Designing an antibody Fv against an Hpt domain protein

A tyrosine that follows two consecutive glycines marks the helical surface studied here on an Hpt domain-containing protein from Desulfosediminicola. Because glycine has no side chain, a binder can approach the backbone closely there.

Target sequence: MSTVTVFVDIDLKELIPLFLNGRREDIAALKKALSEENYEELKNLGHSLKGVGGGYGFHFISDIGDKIEKSAKNTDAAHIQSLIDEIETSLDNLEIIYED

Starting antibody Fv: VH: DVQLQESGPSLVKPSQTLSLTCSVTGDSIENQQLSWIRKFPGNRLEYMGYVFVVGFTKYNPSLKSRISITRDTSKNQYYLDLNSVTTEDTATYYCANLDVDYWGQGTLVTVSA VL: DIVLTQSPATLSVTPGNSVSLSCRASQSIDNLLHWYQQKSHESPRLLIKYASSRASGIPSRFRGRGRGTRFRLSINSVETEDFGMYFCQQLRKVPYTFGGGTKLEIK

The prefixes H: and L: denote the antibody's heavy and light chains, and unprefixed residues belong to the target. Numbering is sequential along each chain. All structures and outcomes below were computed, and none was measured in the laboratory.

1. The starting design was the initial running best. L:Tyr50→Lys + L:Arg92→Asn replaced a ring resting on His59 and Asp63, and an arginine that touched Phe7 and formed a salt bridge with Glu99. The variant was predicted to bind far worse. L:Lys50 paired with Asp63 but left His59, and L:Asn92 made no lasting contact. These losses probably outweighed new heavy-chain contacts with Leu15 and His47.

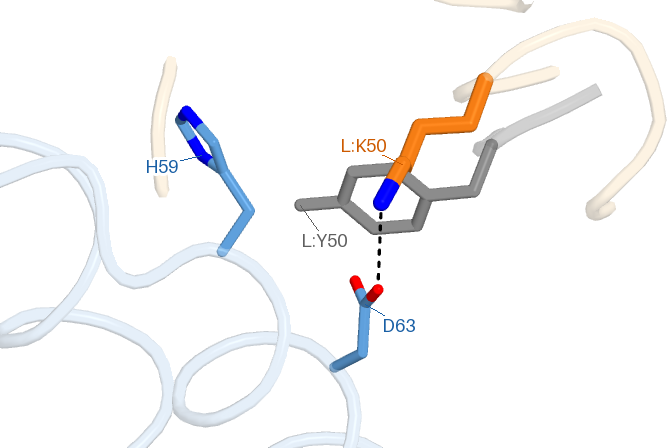
L:Tyr50→Lys is shown with the old side chain gray, the new one orange, and target residues His59 and Asp63 blue. Dashes in these pictures mark polar contacts in a single prediction; only those that persist from model to model count as bonds in the text.

2. H:Asp27→His + H:Phe52→Ile + H:Val100→Ile + L:Tyr50→Gly altered, respectively, a hydrogen bond to His47 and packing against Gly55 and Tyr56, Lys50, and His59 and Asp63. Together they were expected to reduce affinity. H:His27 and H:Ile100 still touched their partners, but H:Ile52 reached only Gly55, L:Gly50 held nothing, and other contacts with Gly54 and Gly55 disappeared. Removing the aromatic rings plausibly left the surface less well covered.

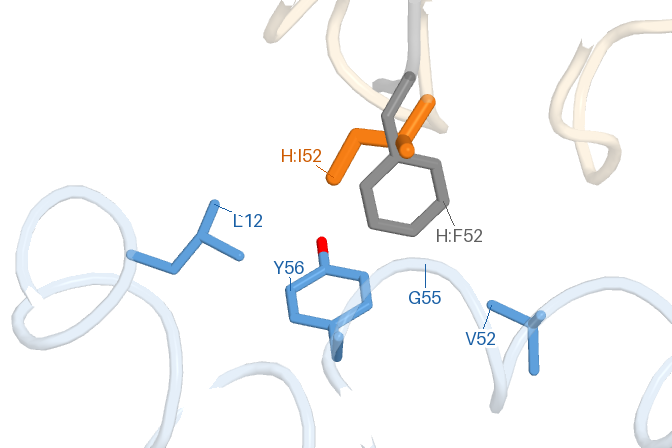
H:Phe52→Ile is shown beside Leu12, Val52, Gly55 and Tyr56.

3. In H:Tyr50→Gly + H:Phe52→Asn + H:Val53→Ile, the tyrosine had no stable target contact, the phenylalanine covered Gly55 and Tyr56, and the valine grazed Leu15 and Tyr56. The combination was predicted to destabilize the complex greatly. The binder shifted, with H:Asn52 hydrogen-bonding to Asp9 and Asp11, and H:Ile53 meeting Leu12, Gly55 and Tyr56. This rearrangement apparently could not replace the original packing.

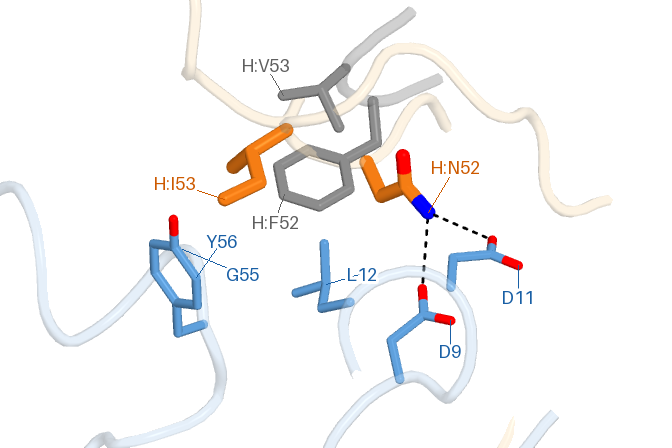
H:Phe52→Asn + H:Val53→Ile appear near Asp9, Asp11, Leu12, Gly55 and Tyr56, with the old binder overlaid on the new pose.

4. H:Phe52→Val + H:Phe56→Trp + L:Leu32→Tyr changed the ring on Gly55 and Tyr56, another on Asp9, Asp11 and Leu12, and a leucine against His59. Predicted binding was much worse. H:Trp56 and L:Tyr32 kept the same partners, whereas H:Val52 lost Tyr56. That loss is a likely cause, although the bulkier replacements may also have fitted poorly.

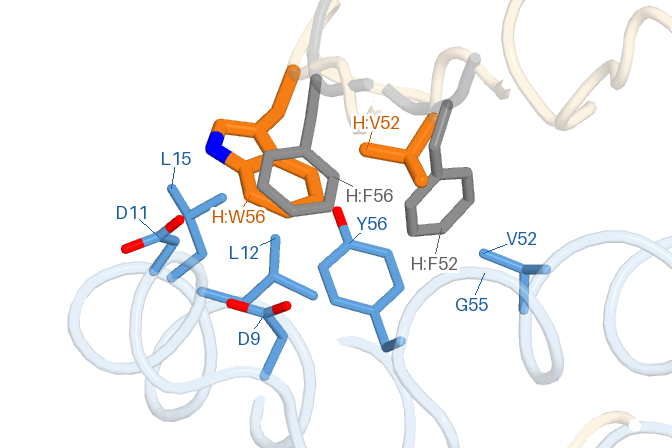
H:Phe56→Trp + H:Phe52→Val are drawn with Asp9, Asp11, Leu12, Gly55 and Tyr56.

5. L:Ser56→Tyr + L:Arg92→Ile replaced a serine brushing Lys70 and the arginine on Phe7 and Glu99. The pair was predicted to impair binding severely. Neither new side chain settled against the target, suggesting that the arginine's packing and charge pairing had been valuable.

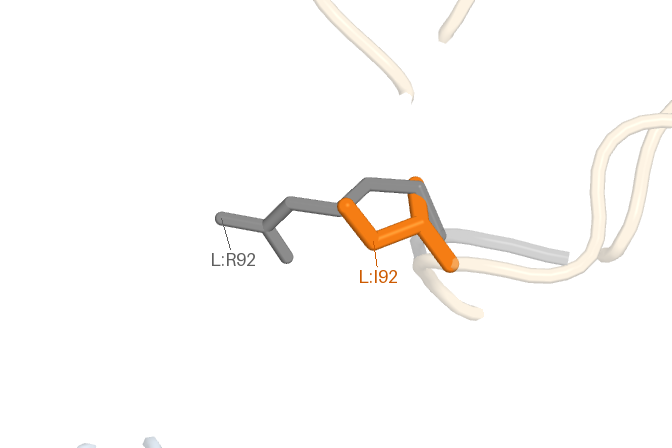
L:Arg92→Ile is shown with the old binder overlaid on the new pose and no target residue within drawing range.

6. H:Gln32→Asn + H:Tyr102→Gln involved residues that only skimmed Gly51 and His47, respectively. This variant was expected to reduce affinity. H:Asn32 still skimmed Gly51, while H:Gln102 had no persistent partner. Such small contact changes do not readily explain the result.

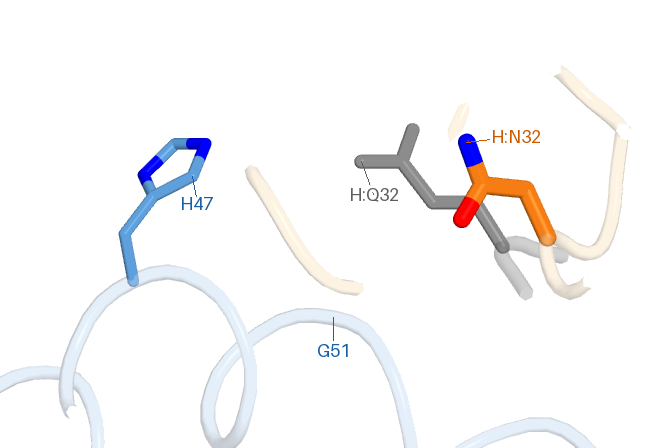
H:Gln32→Asn is shown near His47 and Gly51.

7. H:Tyr50→Leu + H:Phe52→Trp + L:Leu91→Glu replaced a tyrosine without a regular target partner, the ring on Gly55 and Tyr56, and a leucine grazing His59. The complex was predicted to be strongly destabilized. H:Trp52 lay against Asp9 and Leu12 instead. Other heavy-chain residues gained contacts with Gly54 and Gly55, but the light chain lost some with His59, Asp63 and Asp66. The larger ring or the added charge may have disturbed the fit.

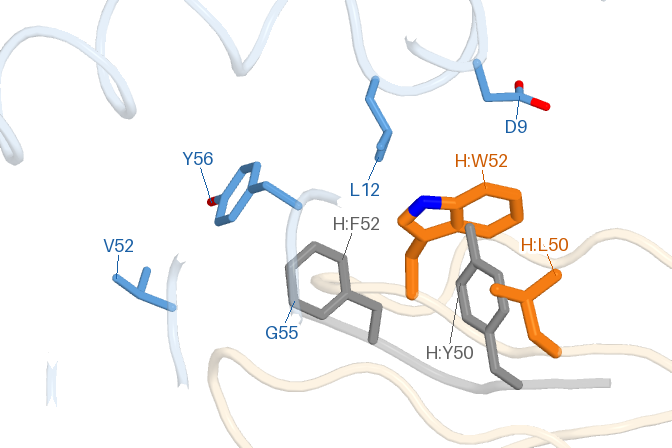
H:Phe52→Trp + H:Tyr50→Leu appear with Asp9, Leu12, Val52, Gly55 and Tyr56.

8. H:Asp99→Asn + L:Lys49→Asn + L:Tyr50→Asn + L:Arg92→Leu affected packing on Gly54, salt bridges to Asp63 and Asp66, the ring on His59 and Asp63, and the arginine on Phe7 and Glu99. The variant was predicted to bind worse. H:Asn99 retained Gly54 and L:Leu92 retained Phe7, but L:Asn49 and L:Asn50 merely brushed the target. Losing salt bridges to acidic residues probably contributed.

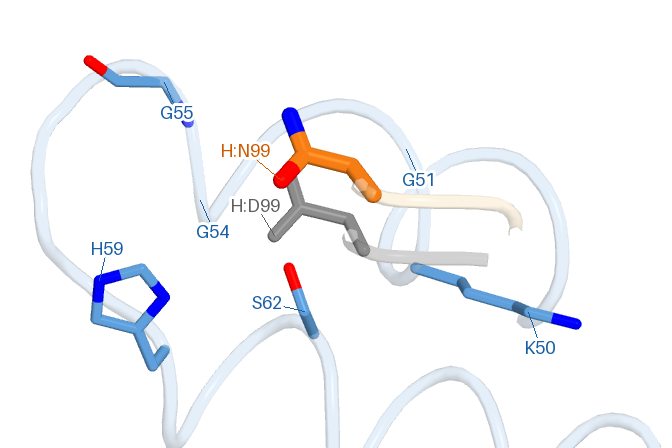
H:Asp99→Asn is drawn among Lys50, Gly51, Gly54, Gly55, His59 and Ser62.

9. H:Leu98→Ser + L:Ser56→Glu exchanged a leucine with no sustained target contact and the serine brushing Lys70. The pair was predicted to improve binding and became the running best. H:Ser98 also lacked a partner, while L:Glu56 settled against Lys70. Opposite charges offer a plausible reason, though neither replacement was tested alone.

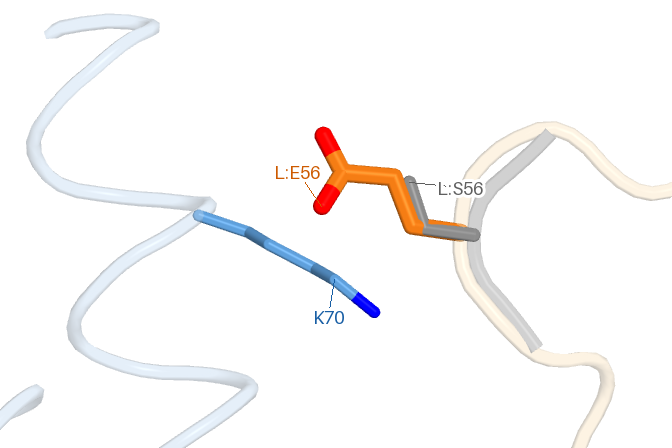
L:Ser56→Glu is shown beside Lys70.

10. H:Phe56→Met + H:Lys58→His + H:Asp99→Ser + H:Val100→Glu altered the ring on Asp9, Asp11 and Leu12, a salt bridge to Asp9, loose contacts around Gly54, and packing on Lys50. Affinity was expected to fall sharply. H:Met56 moved to Leu15, H:His58 hydrogen-bonded to Asp9 and touched Leu12, and H:Ser99 met Lys50, which H:Glu100 did not hold. New backbone hydrogen bonds from H:Gln33 seemingly could not repay the lost ring and salt bridge.

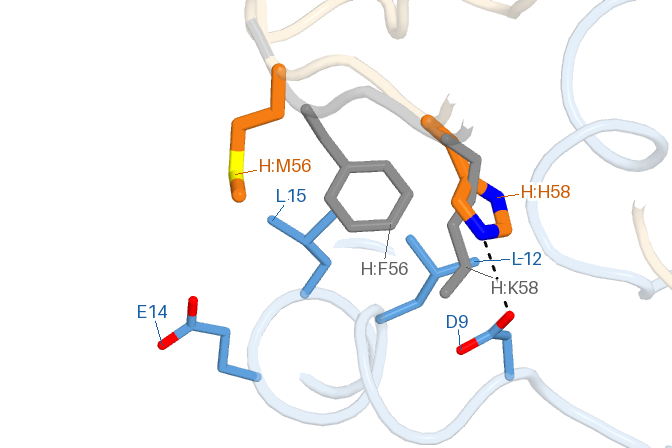
H:Phe56→Met + H:Lys58→His appear near Asp9, Leu12, Glu14 and Leu15, with the old binder overlaid on the new pose.

11. H:Gln32→Lys + H:Val54→His + H:Val100→Phe + L:Glu56→Ser replaced residues that grazed Gly51, grazed Leu15, rested on Lys50 and rested on Lys70, respectively. Predicted binding was essentially unchanged, so the running best was retained. H:Lys32 and H:His54 met their partners more closely, while H:Phe100 left Lys50, L:Ser56 only brushed Lys70, and L:Lys93 lost a hydrogen bond to the Asp100 backbone. Gains and losses may have cancelled.

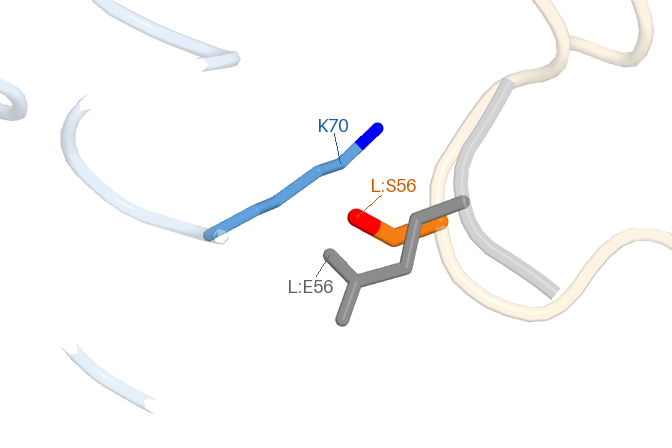
L:Glu56→Ser is drawn next to Lys70.

12. H:Gln32→His + H:Phe52→Gln + L:Arg92→Lys changed the glutamine near Gly51, the ring on Gly55 and Tyr56, and the arginine on Phe7 and Glu99. The set was predicted to impair binding greatly. The binder could not be placed reliably, so no contacts were available to explain why.

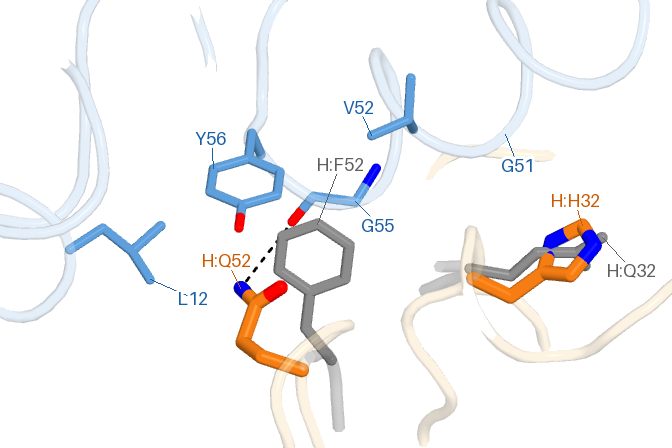
H:Phe52→Gln + H:Gln32→His are shown with Leu12, Gly51, Val52, Gly55 and Tyr56.

13. H:Phe52→Trp + H:Phe56→Met + L:Leu32→Gly replaced the ring on Gly55 and Tyr56, the ring on Asp9, Asp11 and Leu12, and the leucine against His59. Far worse binding was predicted. The modelled arrangement was too uncertain to interpret, although variant 4 had also suggested that this group of positions was sensitive.

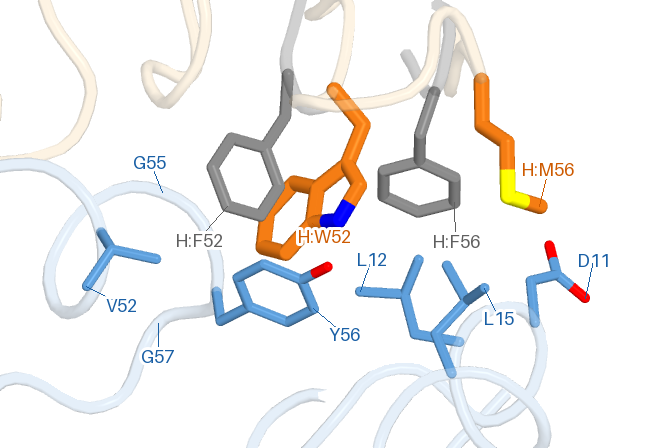
H:Phe52→Trp + H:Phe56→Met appear beside Asp11, Leu12, Leu15, Gly55 and Tyr56.

14. In H:Val54→Phe + H:Asp99→Thr + L:Asp30→Gln, the valine grazed Leu15, H:Asp99 lay loosely around Gly54, and L:Asp30 had no fixed partner. The variant was expected to enhance affinity and became the running best. H:Phe54 packed against Leu15, H:Thr99 skimmed Lys50 and Gly51, and L:Gln30 touched Phe7 and hydrogen-bonded to the Thr5 backbone. Longer side chains probably helped by reaching nonpolar surface.

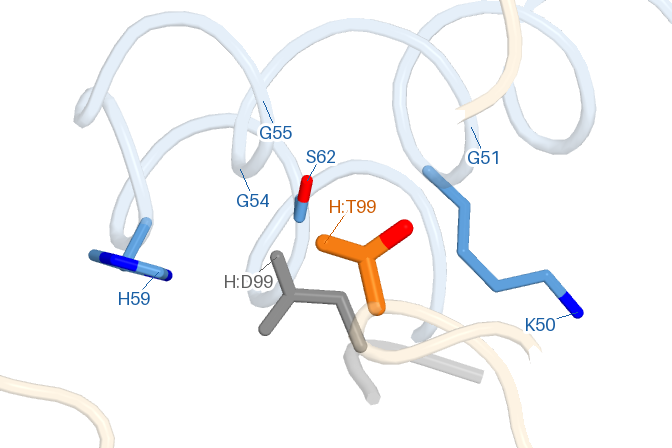
H:Asp99→Thr is shown among Lys50, Gly51, Gly54, Gly55, His59 and Ser62.

15. H:Asn31→Asp + H:Gln33→Met + H:Thr99→Tyr + H:Val100→Phe replaced an asparagine brushing Gly51 and Val52, a glutamine on Gly55, the threonine skimming Lys50 and Gly51, and a valine by then without stable contact. The set was predicted to stabilize the complex and was carried forward. H:Tyr99 lay against Lys50, Ser62, Asp63 and Asp66 and hydrogen-bonded to Asp63. H:Asp31 met Val52, H:Met33 kept Gly55, and H:Phe100 found no partner. Elsewhere, H:Ser98 bonded to the Gly51 backbone and L:Lys49 regained a salt bridge to Asp63, while L:Gln30 lost Thr5. The tyrosine plausibly filled space that shorter residues had left open, but its effect was not isolated.

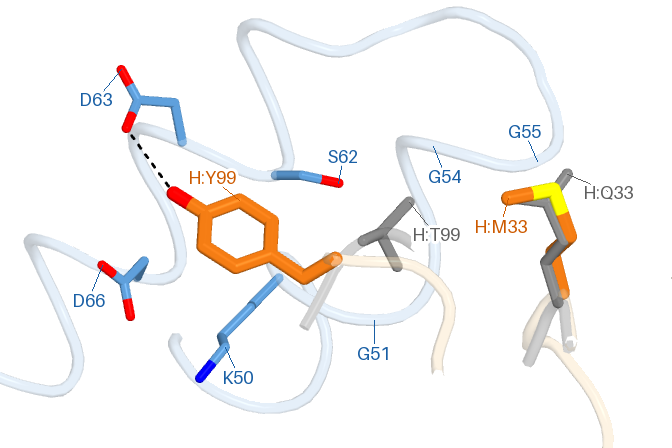
H:Thr99→Tyr + H:Gln33→Met are drawn with Lys50, Gly55, Ser62, Asp63 and Asp66.

Variant 15 was the best overall, accumulating the replacements of variants 9, 14 and 15. Its interface was modelled with confidence, and it was predicted to bind far better than the starting design.

Final design: VH: DVQLQESGPSLVKPSQTLSLTCSVTGDSIEDQMLSWIRKFPGNRLEYMGYVFVFGFTKYNPSLKSRISITRDTSKNQYYLDLNSVTTEDTATYYCANSYFDYWGQGTLVTVSA VL: DIVLTQSPATLSVTPGNSVSLSCRASQSIQNLLHWYQQKSHESPRLLIKYASSRAEGIPSRFRGRGRGTRFRLSINSVETEDFGMYFCQQLRKVPYTFGGGTKLEIK

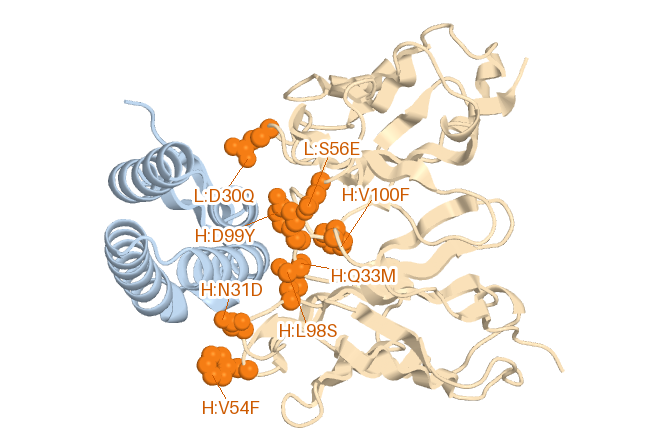
The whole final complex is shown with the target pale blue, the binder pale orange, and side chains that differ from the start as orange spheres.

Because replacements always came in groups, preferences at single positions remain inferences. The predictions favored aromatic packing: H:Phe52 over Leu12, Gly55 and Tyr56, H:Phe56 beside Leu12, H:Phe54 on Leu15, and L:Tyr50 on His59 and Asp63. On the polar patch around Asp63, they favored the ring and hydroxyl of H:Tyr99. They also favored complementary charges, with H:Lys58 facing Asp9, L:Lys49 facing Asp63 and Asp66, L:Arg92 facing Glu99 while touching Phe7, and L:Glu56 facing Lys70. Predicted gains came with changes at mostly loose or unengaged positions. The changes to avoid, according to the models, were those that shrank, enlarged or made polar the side chain at H:Phe52, replaced H:Phe56 or L:Tyr50, or removed the basic partners of the target's acidic residues.